# Nanobody mutations against a bacterial BrnT family toxin

Target, a BrnT family toxin: MEIEWDEIKRFANLRKHGYDLAEAGMVFETPYLIDLDLRRDYGEDRWIVLGYLKGDLIVLVYTDRGEKARIISLRKATLKERRIYEKRITYRL

Starting nanobody (VHH): QVQLQESGGGLVQAGGSLRLSCAASGSIEDLNNVGWYRQAPGKLRELVAAILYDGIIEYADSVKGRFTISRDNAKNTVYLQMNSLKAEDTAVYYCNALRISGGSLRHYWGQGTQVTVSS

Numbering runs sequentially along each chain, not by an antibody scheme. All structures and binding changes here were predicted by computation, and none was confirmed by measurement.

In the starting model, the nanobody's CDR3 lay against target M1, F28, W47, Y62 and the loop from D64 to A69. CDR1 and CDR2 met target Y32 and L33, and CDR2 also reached target R88, R92 and L93. Framework residues covered target D35 and L36. Each design was made from, and compared with, the best so far, called the incumbent.

## G103F

G103F was predicted to impair binding. This CDR3 glycine had formed a backbone hydrogen bond with target E2, and the mutant could not be placed reliably. The loop may have needed glycine's flexibility or lacked room for a ring.

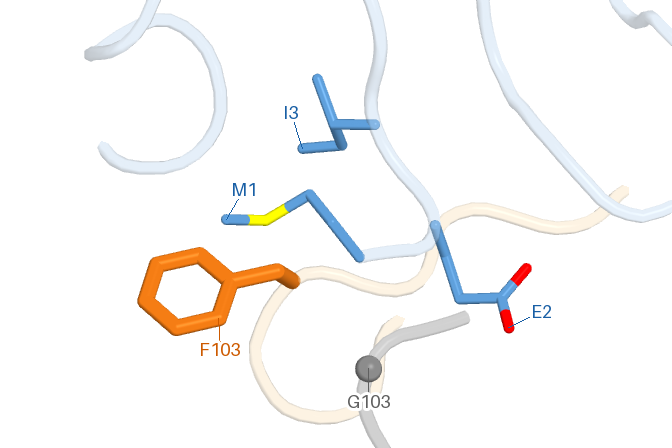
G103F near target M1, E2 and I3, with the old side chain in gray, the new one in orange and target residues in blue. Dashes in these pictures mark polar contacts in a single prediction; some don't hold up in repeat predictions, and the text doesn't count them.

## S104N

With S104N, predicted binding was reduced. The CDR3 serine had only grazed target E2, and the asparagine gave no dependable model. Its extra bulk may have disturbed the loop.

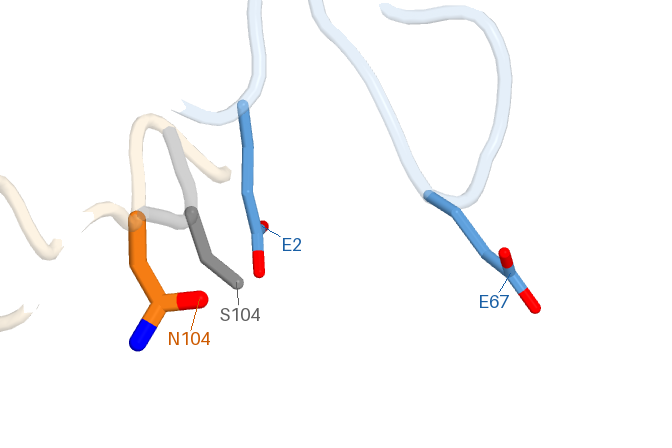
S104N beside target E2 and E67.

## L105M

L105M was expected to hurt. In CDR3, the leucine had sat among target M1, F28, Y62 and A69, a largely hydrophobic cluster. Methionine is also hydrophobic, yet its placement was uncertain, suggesting that leucine's branched shape mattered.

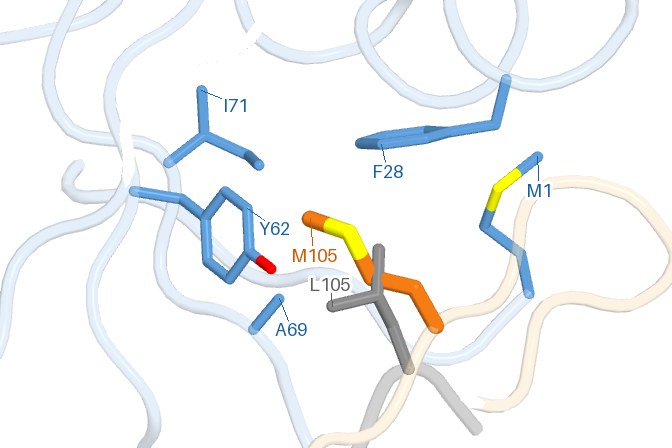
L105M among target M1, F28, Y62, A69 and I71.

## N32M

The predicted effect of N32M, in CDR1, was negative. The asparagine had only brushed target Y32, and the mutant had no reliable binding geometry. So light a contact did not explain the loss.

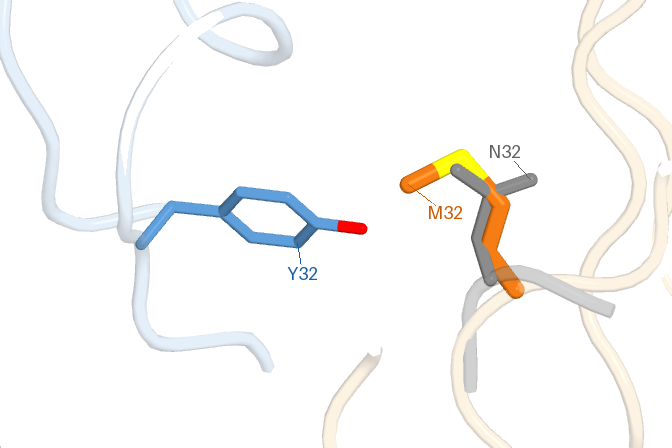
N32M overlaid on the earlier design's pose, near target Y32.

## E58D, N96R and L105I

Combining E58D, N96R and L105I was expected to give a weaker binder. The mutations shortened a CDR2 salt-bridge partner of target R88, put a long cation where asparagine had rested on target W47, and reshaped the side chain against target F28 and Y62. No trustworthy complex emerged, and any of them could have been responsible.

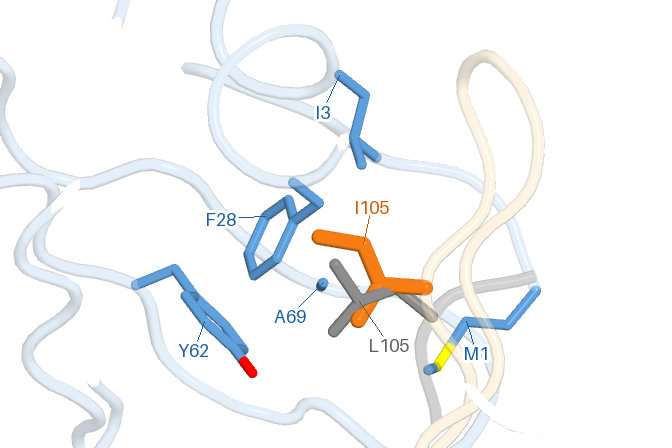
L105I among target M1, I3, F28, Y62 and A69.

## L105V

Predicted binding was reduced by L105V, and the model was unreliable. Valine is shorter than leucine and branches closer to the backbone, so it probably fitted less well among target M1, F28, Y62 and A69.

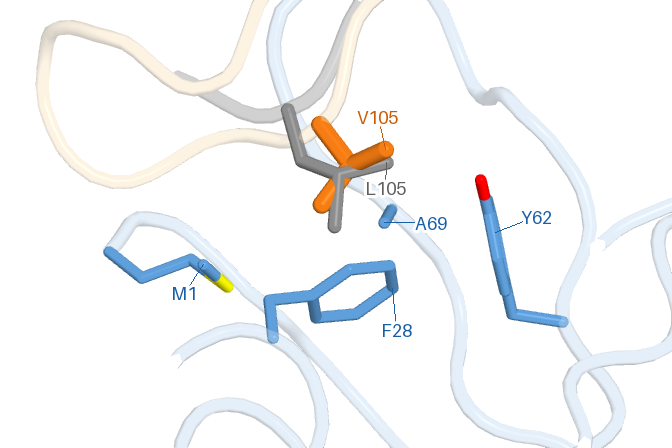
L105V overlaid on the earlier pose, with target M1, F28, Y62 and A69.

## L105R and R106F

Together, L105R and R106F were predicted to impair binding. One brought charge to the hydrophobic cluster, while the other removed an arginine that had hydrogen-bonded to the backbone of target G66. Both were plausible costs, but the pose was too uncertain to interpret.

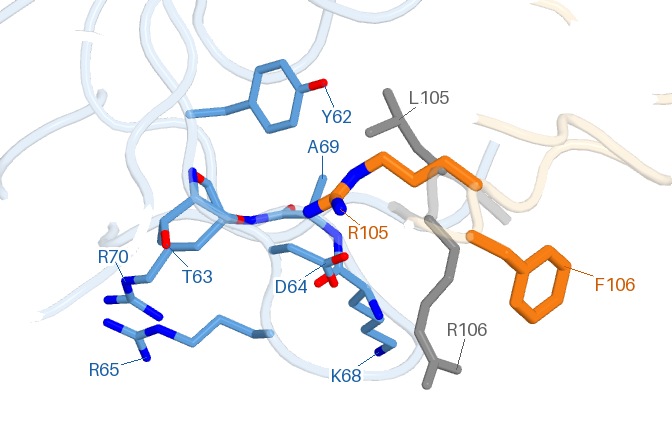
L105R and R106F overlaid on the earlier pose, near target Y62, D64, R65 and A69.

## I57L and E58Q

With I57L and E58Q, predicted binding was greatly improved, and this design became the incumbent. In CDR2, I57 had packed against target L93, whereas L57 held no lasting contact. Q58 gave up the salt bridge to target R88, instead lying against target L33 and hydrogen-bonding to the backbone of target I34. Unlike glutamate, glutamine can donate a hydrogen bond, which may have suited this strand.

Binder I56 also gained contact with target P31, and binder L98 with target F28, while framework contacts to target D35 and L36 thinned. Neither mutation could be credited alone.

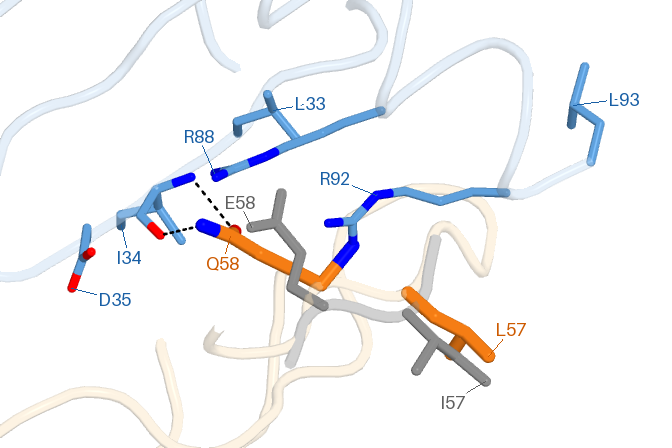
I57L and E58Q near target L33, I34, R88 and L93.

## D30S

D30S left predicted binding essentially unchanged and was not kept. Neither side chain at this CDR1 position engaged the target steadily, so the charge seemed dispensable.

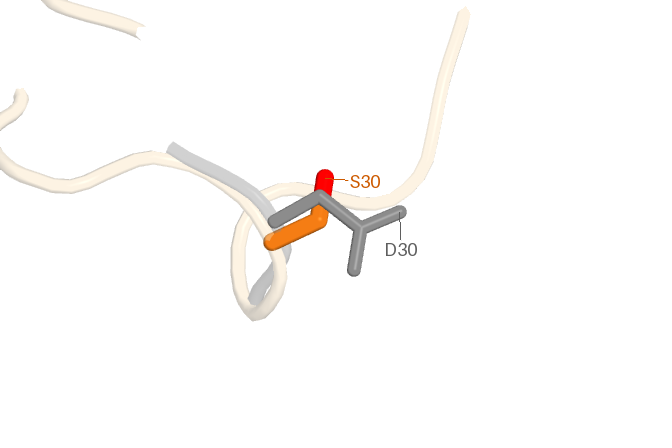
D30S, with no target residue close enough to draw.

## S104A

S104A was expected to make little difference, and the incumbent stayed. Alanine skimmed target E2 just as serine had. Given the earlier asparagine result, small size appeared to matter more than the hydroxyl at this stage.

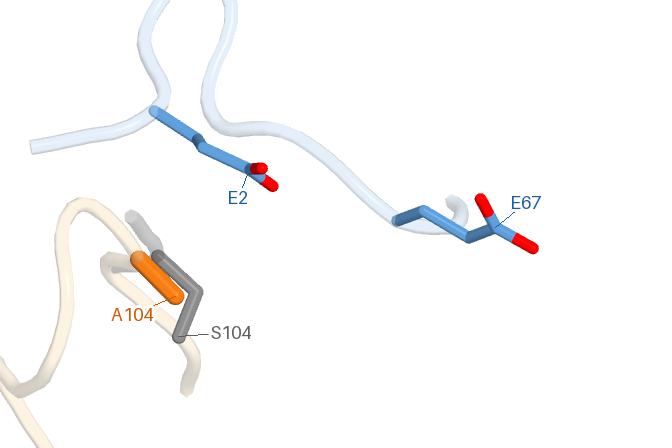
S104A beside target E2 and E67.

## Y59W, R106Y and H107I

The combination of Y59W, R106Y and H107I was expected to hurt badly. Binder Y59 had made no stable contact, but R106 had lain against target E67. H107 had packed against target W47, Y62 and D64 and hydrogen-bonded to that tyrosine, which an isoleucine side chain cannot do. The CDR3 mutations were thus the likelier causes, though no dependable pose was found.

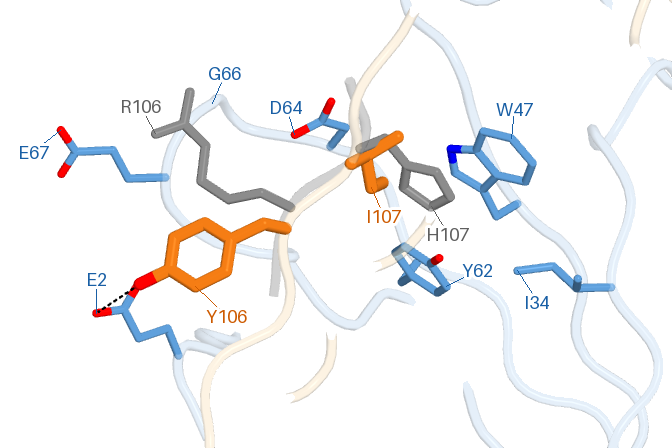
R106Y and H107I near target W47, Y62, D64 and E67.

## L98K and I100Y

Predicted binding was sharply reduced by L98K with I100Y. Both original CDR3 side chains had rested on target F28, and the mutant could not be positioned with confidence. A charge and a bulky ring may have been poor substitutes for aliphatic packing, though their effects were not separated.

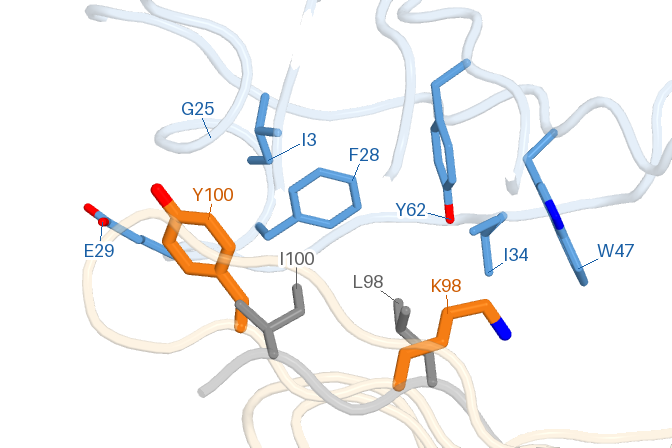
L98K and I100Y near target F28, E29 and Y62.

## L52H

L52H was predicted to improve binding and joined the incumbent. The CDR2 leucine had packed against target L33, while histidine lay against target Y32. Binder N33 and Y53 lost contacts with that tyrosine, and Y53 also left target T30. A flat, polar ring may have suited this surface, but the contacts did not clearly account for the gain.

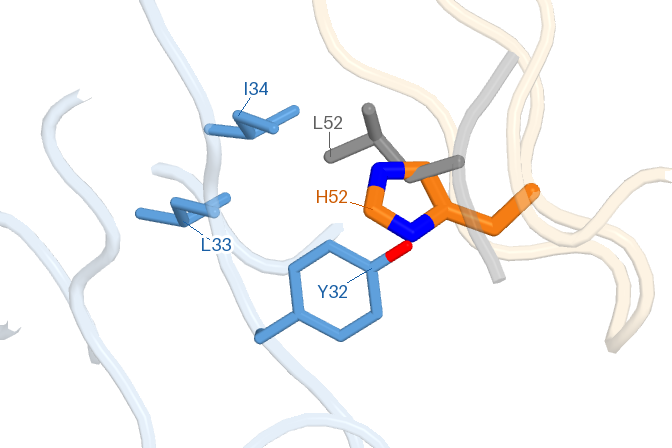
L52H beside target Y32, L33 and I34.

## Q58L and I100L

Predicted binding was about the same with Q58L and I100L, so neither was retained. L58 lost the hydrogen bond to the backbone of target I34 but packed against target L33 and R88. L100 met target F28 as isoleucine had. A new salt bridge between binder D61 and target K87 may have helped offset the lost bond.

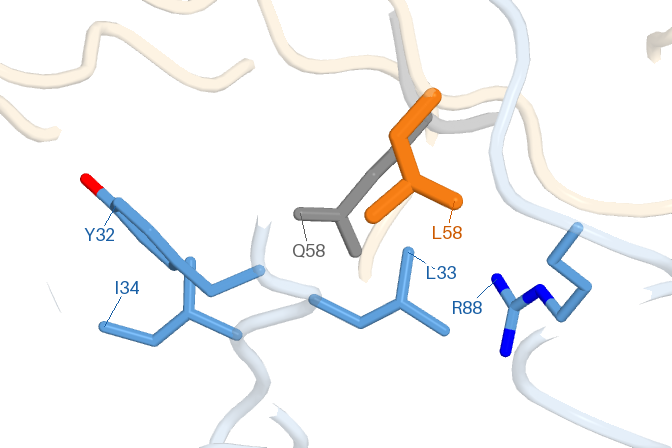
Q58L near target Y32, L33, I34 and R88.

## N33M, G55E and Q58W

N33M, G55E and Q58W together had a negative predicted effect. M33 packed against target I34, which asparagine had only grazed, and E55, like the glycine, found no steady partner. W58 covered target L33 and R88 without glutamine's hydrogen bond, and binder N32 lost its hold on target Y32. Added hydrophobic contact was not enough, and no single cause could be identified.

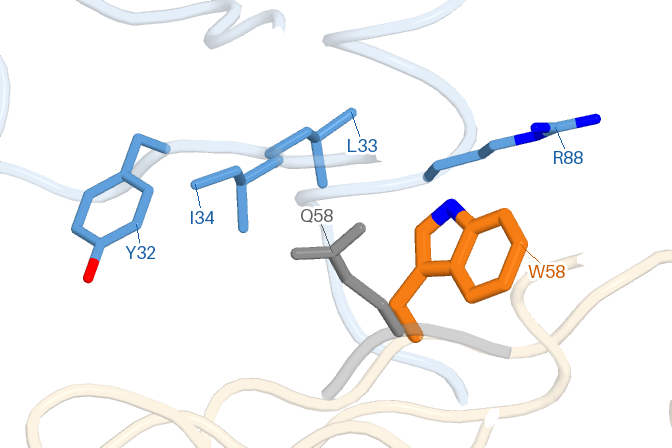
Q58W near target Y32, L33, I34 and R88.

## D54M, G55I and G102T

The design carrying D54M, G55I and G102T was expected to be a stronger binder and became the incumbent. Where G55 had made no stable contact, I55 packed against target R92 and formed a backbone hydrogen bond with target L93. Position 54 traded a faint contact with target P31 for one with target L93, and position 102 stayed unengaged. Binder Y37 regained its hydrogen bond to target D35, while H52 left target Y32.

A firmer grip on the target's C-terminal tail was a plausible explanation, although G55I was never tested alone.

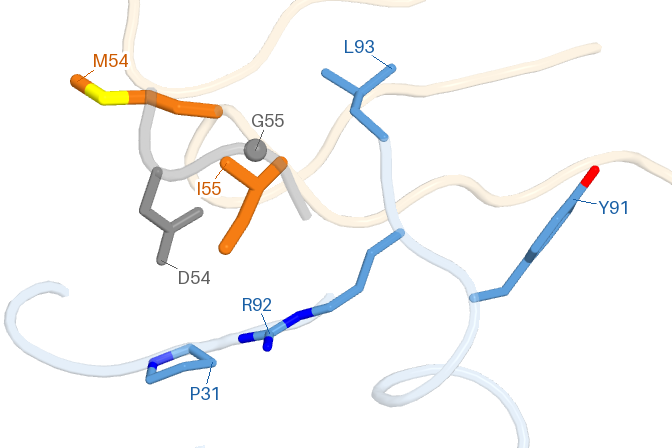
D54M and G55I near target P31, Y91, R92 and L93.

## I51K, Y59W and L105V

I51K, Y59W and L105V were predicted to impair binding severely. In CDR2, I51 had packed against target L93 and Y59 against target Y91, and neither replacement held a contact. V105 still touched target F28 and Y62 but left target A69, and its backbone hydrogen bond moved from target E67 to M1. Both the grip on the tail and the seating of CDR3 may have suffered.

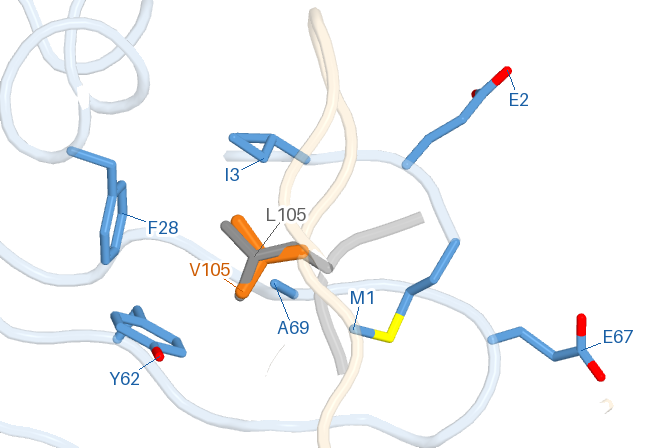
L105V among target M1, I3, F28, Y62, E67 and A69.

## M54L and S104N

M54L with S104N was expected to give a much weaker binder. M54 had scarcely reached target L93, whereas S104 by then hydrogen-bonded to both the backbone and side chain of target E67. The mutant's pose was unreliable. S104N had been unfavorable alone, making it the stronger suspect.

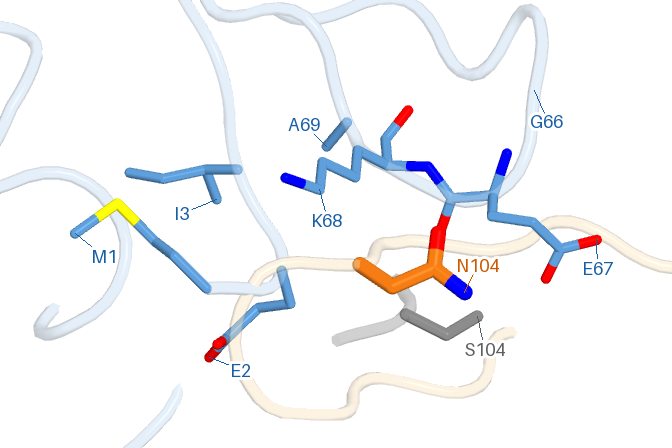
S104N overlaid on the earlier pose, near target E2, G66, E67 and K68.

## Y59E

Predicted binding was reduced by Y59E. The tyrosine had packed against target Y91, while glutamate made no lasting contact. Binder Y37 also lost its hydrogen bond to target D35. New contacts at binder positions 52, 57 and 58 apparently did not compensate for these losses.

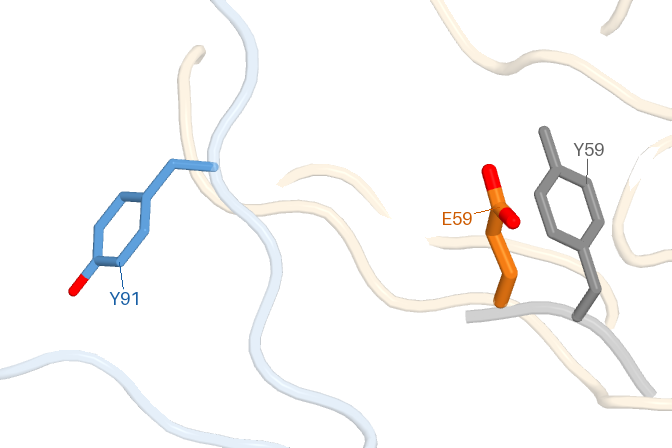
Y59E beside target Y91.

## The best design and what the target favors

The best design carried L52H, D54M, G55I, I57L, E58Q and G102T. Its predicted binding was greatly improved over the start, and its interface was modelled with confidence.

Best sequence: QVQLQESGGGLVQAGGSLRLSCAASGSIEDLNNVGWYRQAPGKLRELVAAIHYMIILQYADSVKGRFTISRDNAKNTVYLQMNSLKAEDTAVYYCNALRISTGSLRHYWGQGTQVTVSS

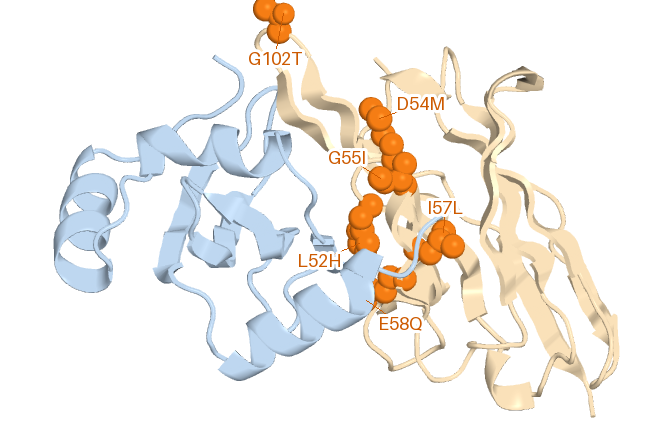
The final complex, with the target in pale blue, the nanobody in pale orange and side chains that differ from the start as orange spheres.

The predictions favored keeping CDR3's hydrophobic core. Leucine at binder position 105, against target F28, Y62 and A69, fared better than every replacement tried, alone or in combination. The best design also kept aliphatic side chains at 98 and 100 against target F28, R106 paired with target E67, and H107 against target W47 and Y62. Glycine at 103 and a small residue at 104 were preferred. Framework Y37 and W109, never mutated, covered target D35, L36 and W47.

The predicted gains centered on CDR2. In the final model, binder H52 packed against target L33 and I34 and hydrogen-bonded to the I34 backbone, while Q58 rested on target R88. Binder I51, I55, L57 and Y59 held the target's tail from Y91 to L93 through packing, with backbone hydrogen bonds from I55 and L57. The models therefore favored hydrophobic or aromatic side chains along this tail, histidine at 52 and a neutral, medium-sized residue at 58. They argued against bulk at 103 and 104, reshaping L105, and charged replacements for the side chains facing target F28, Y91 or L93.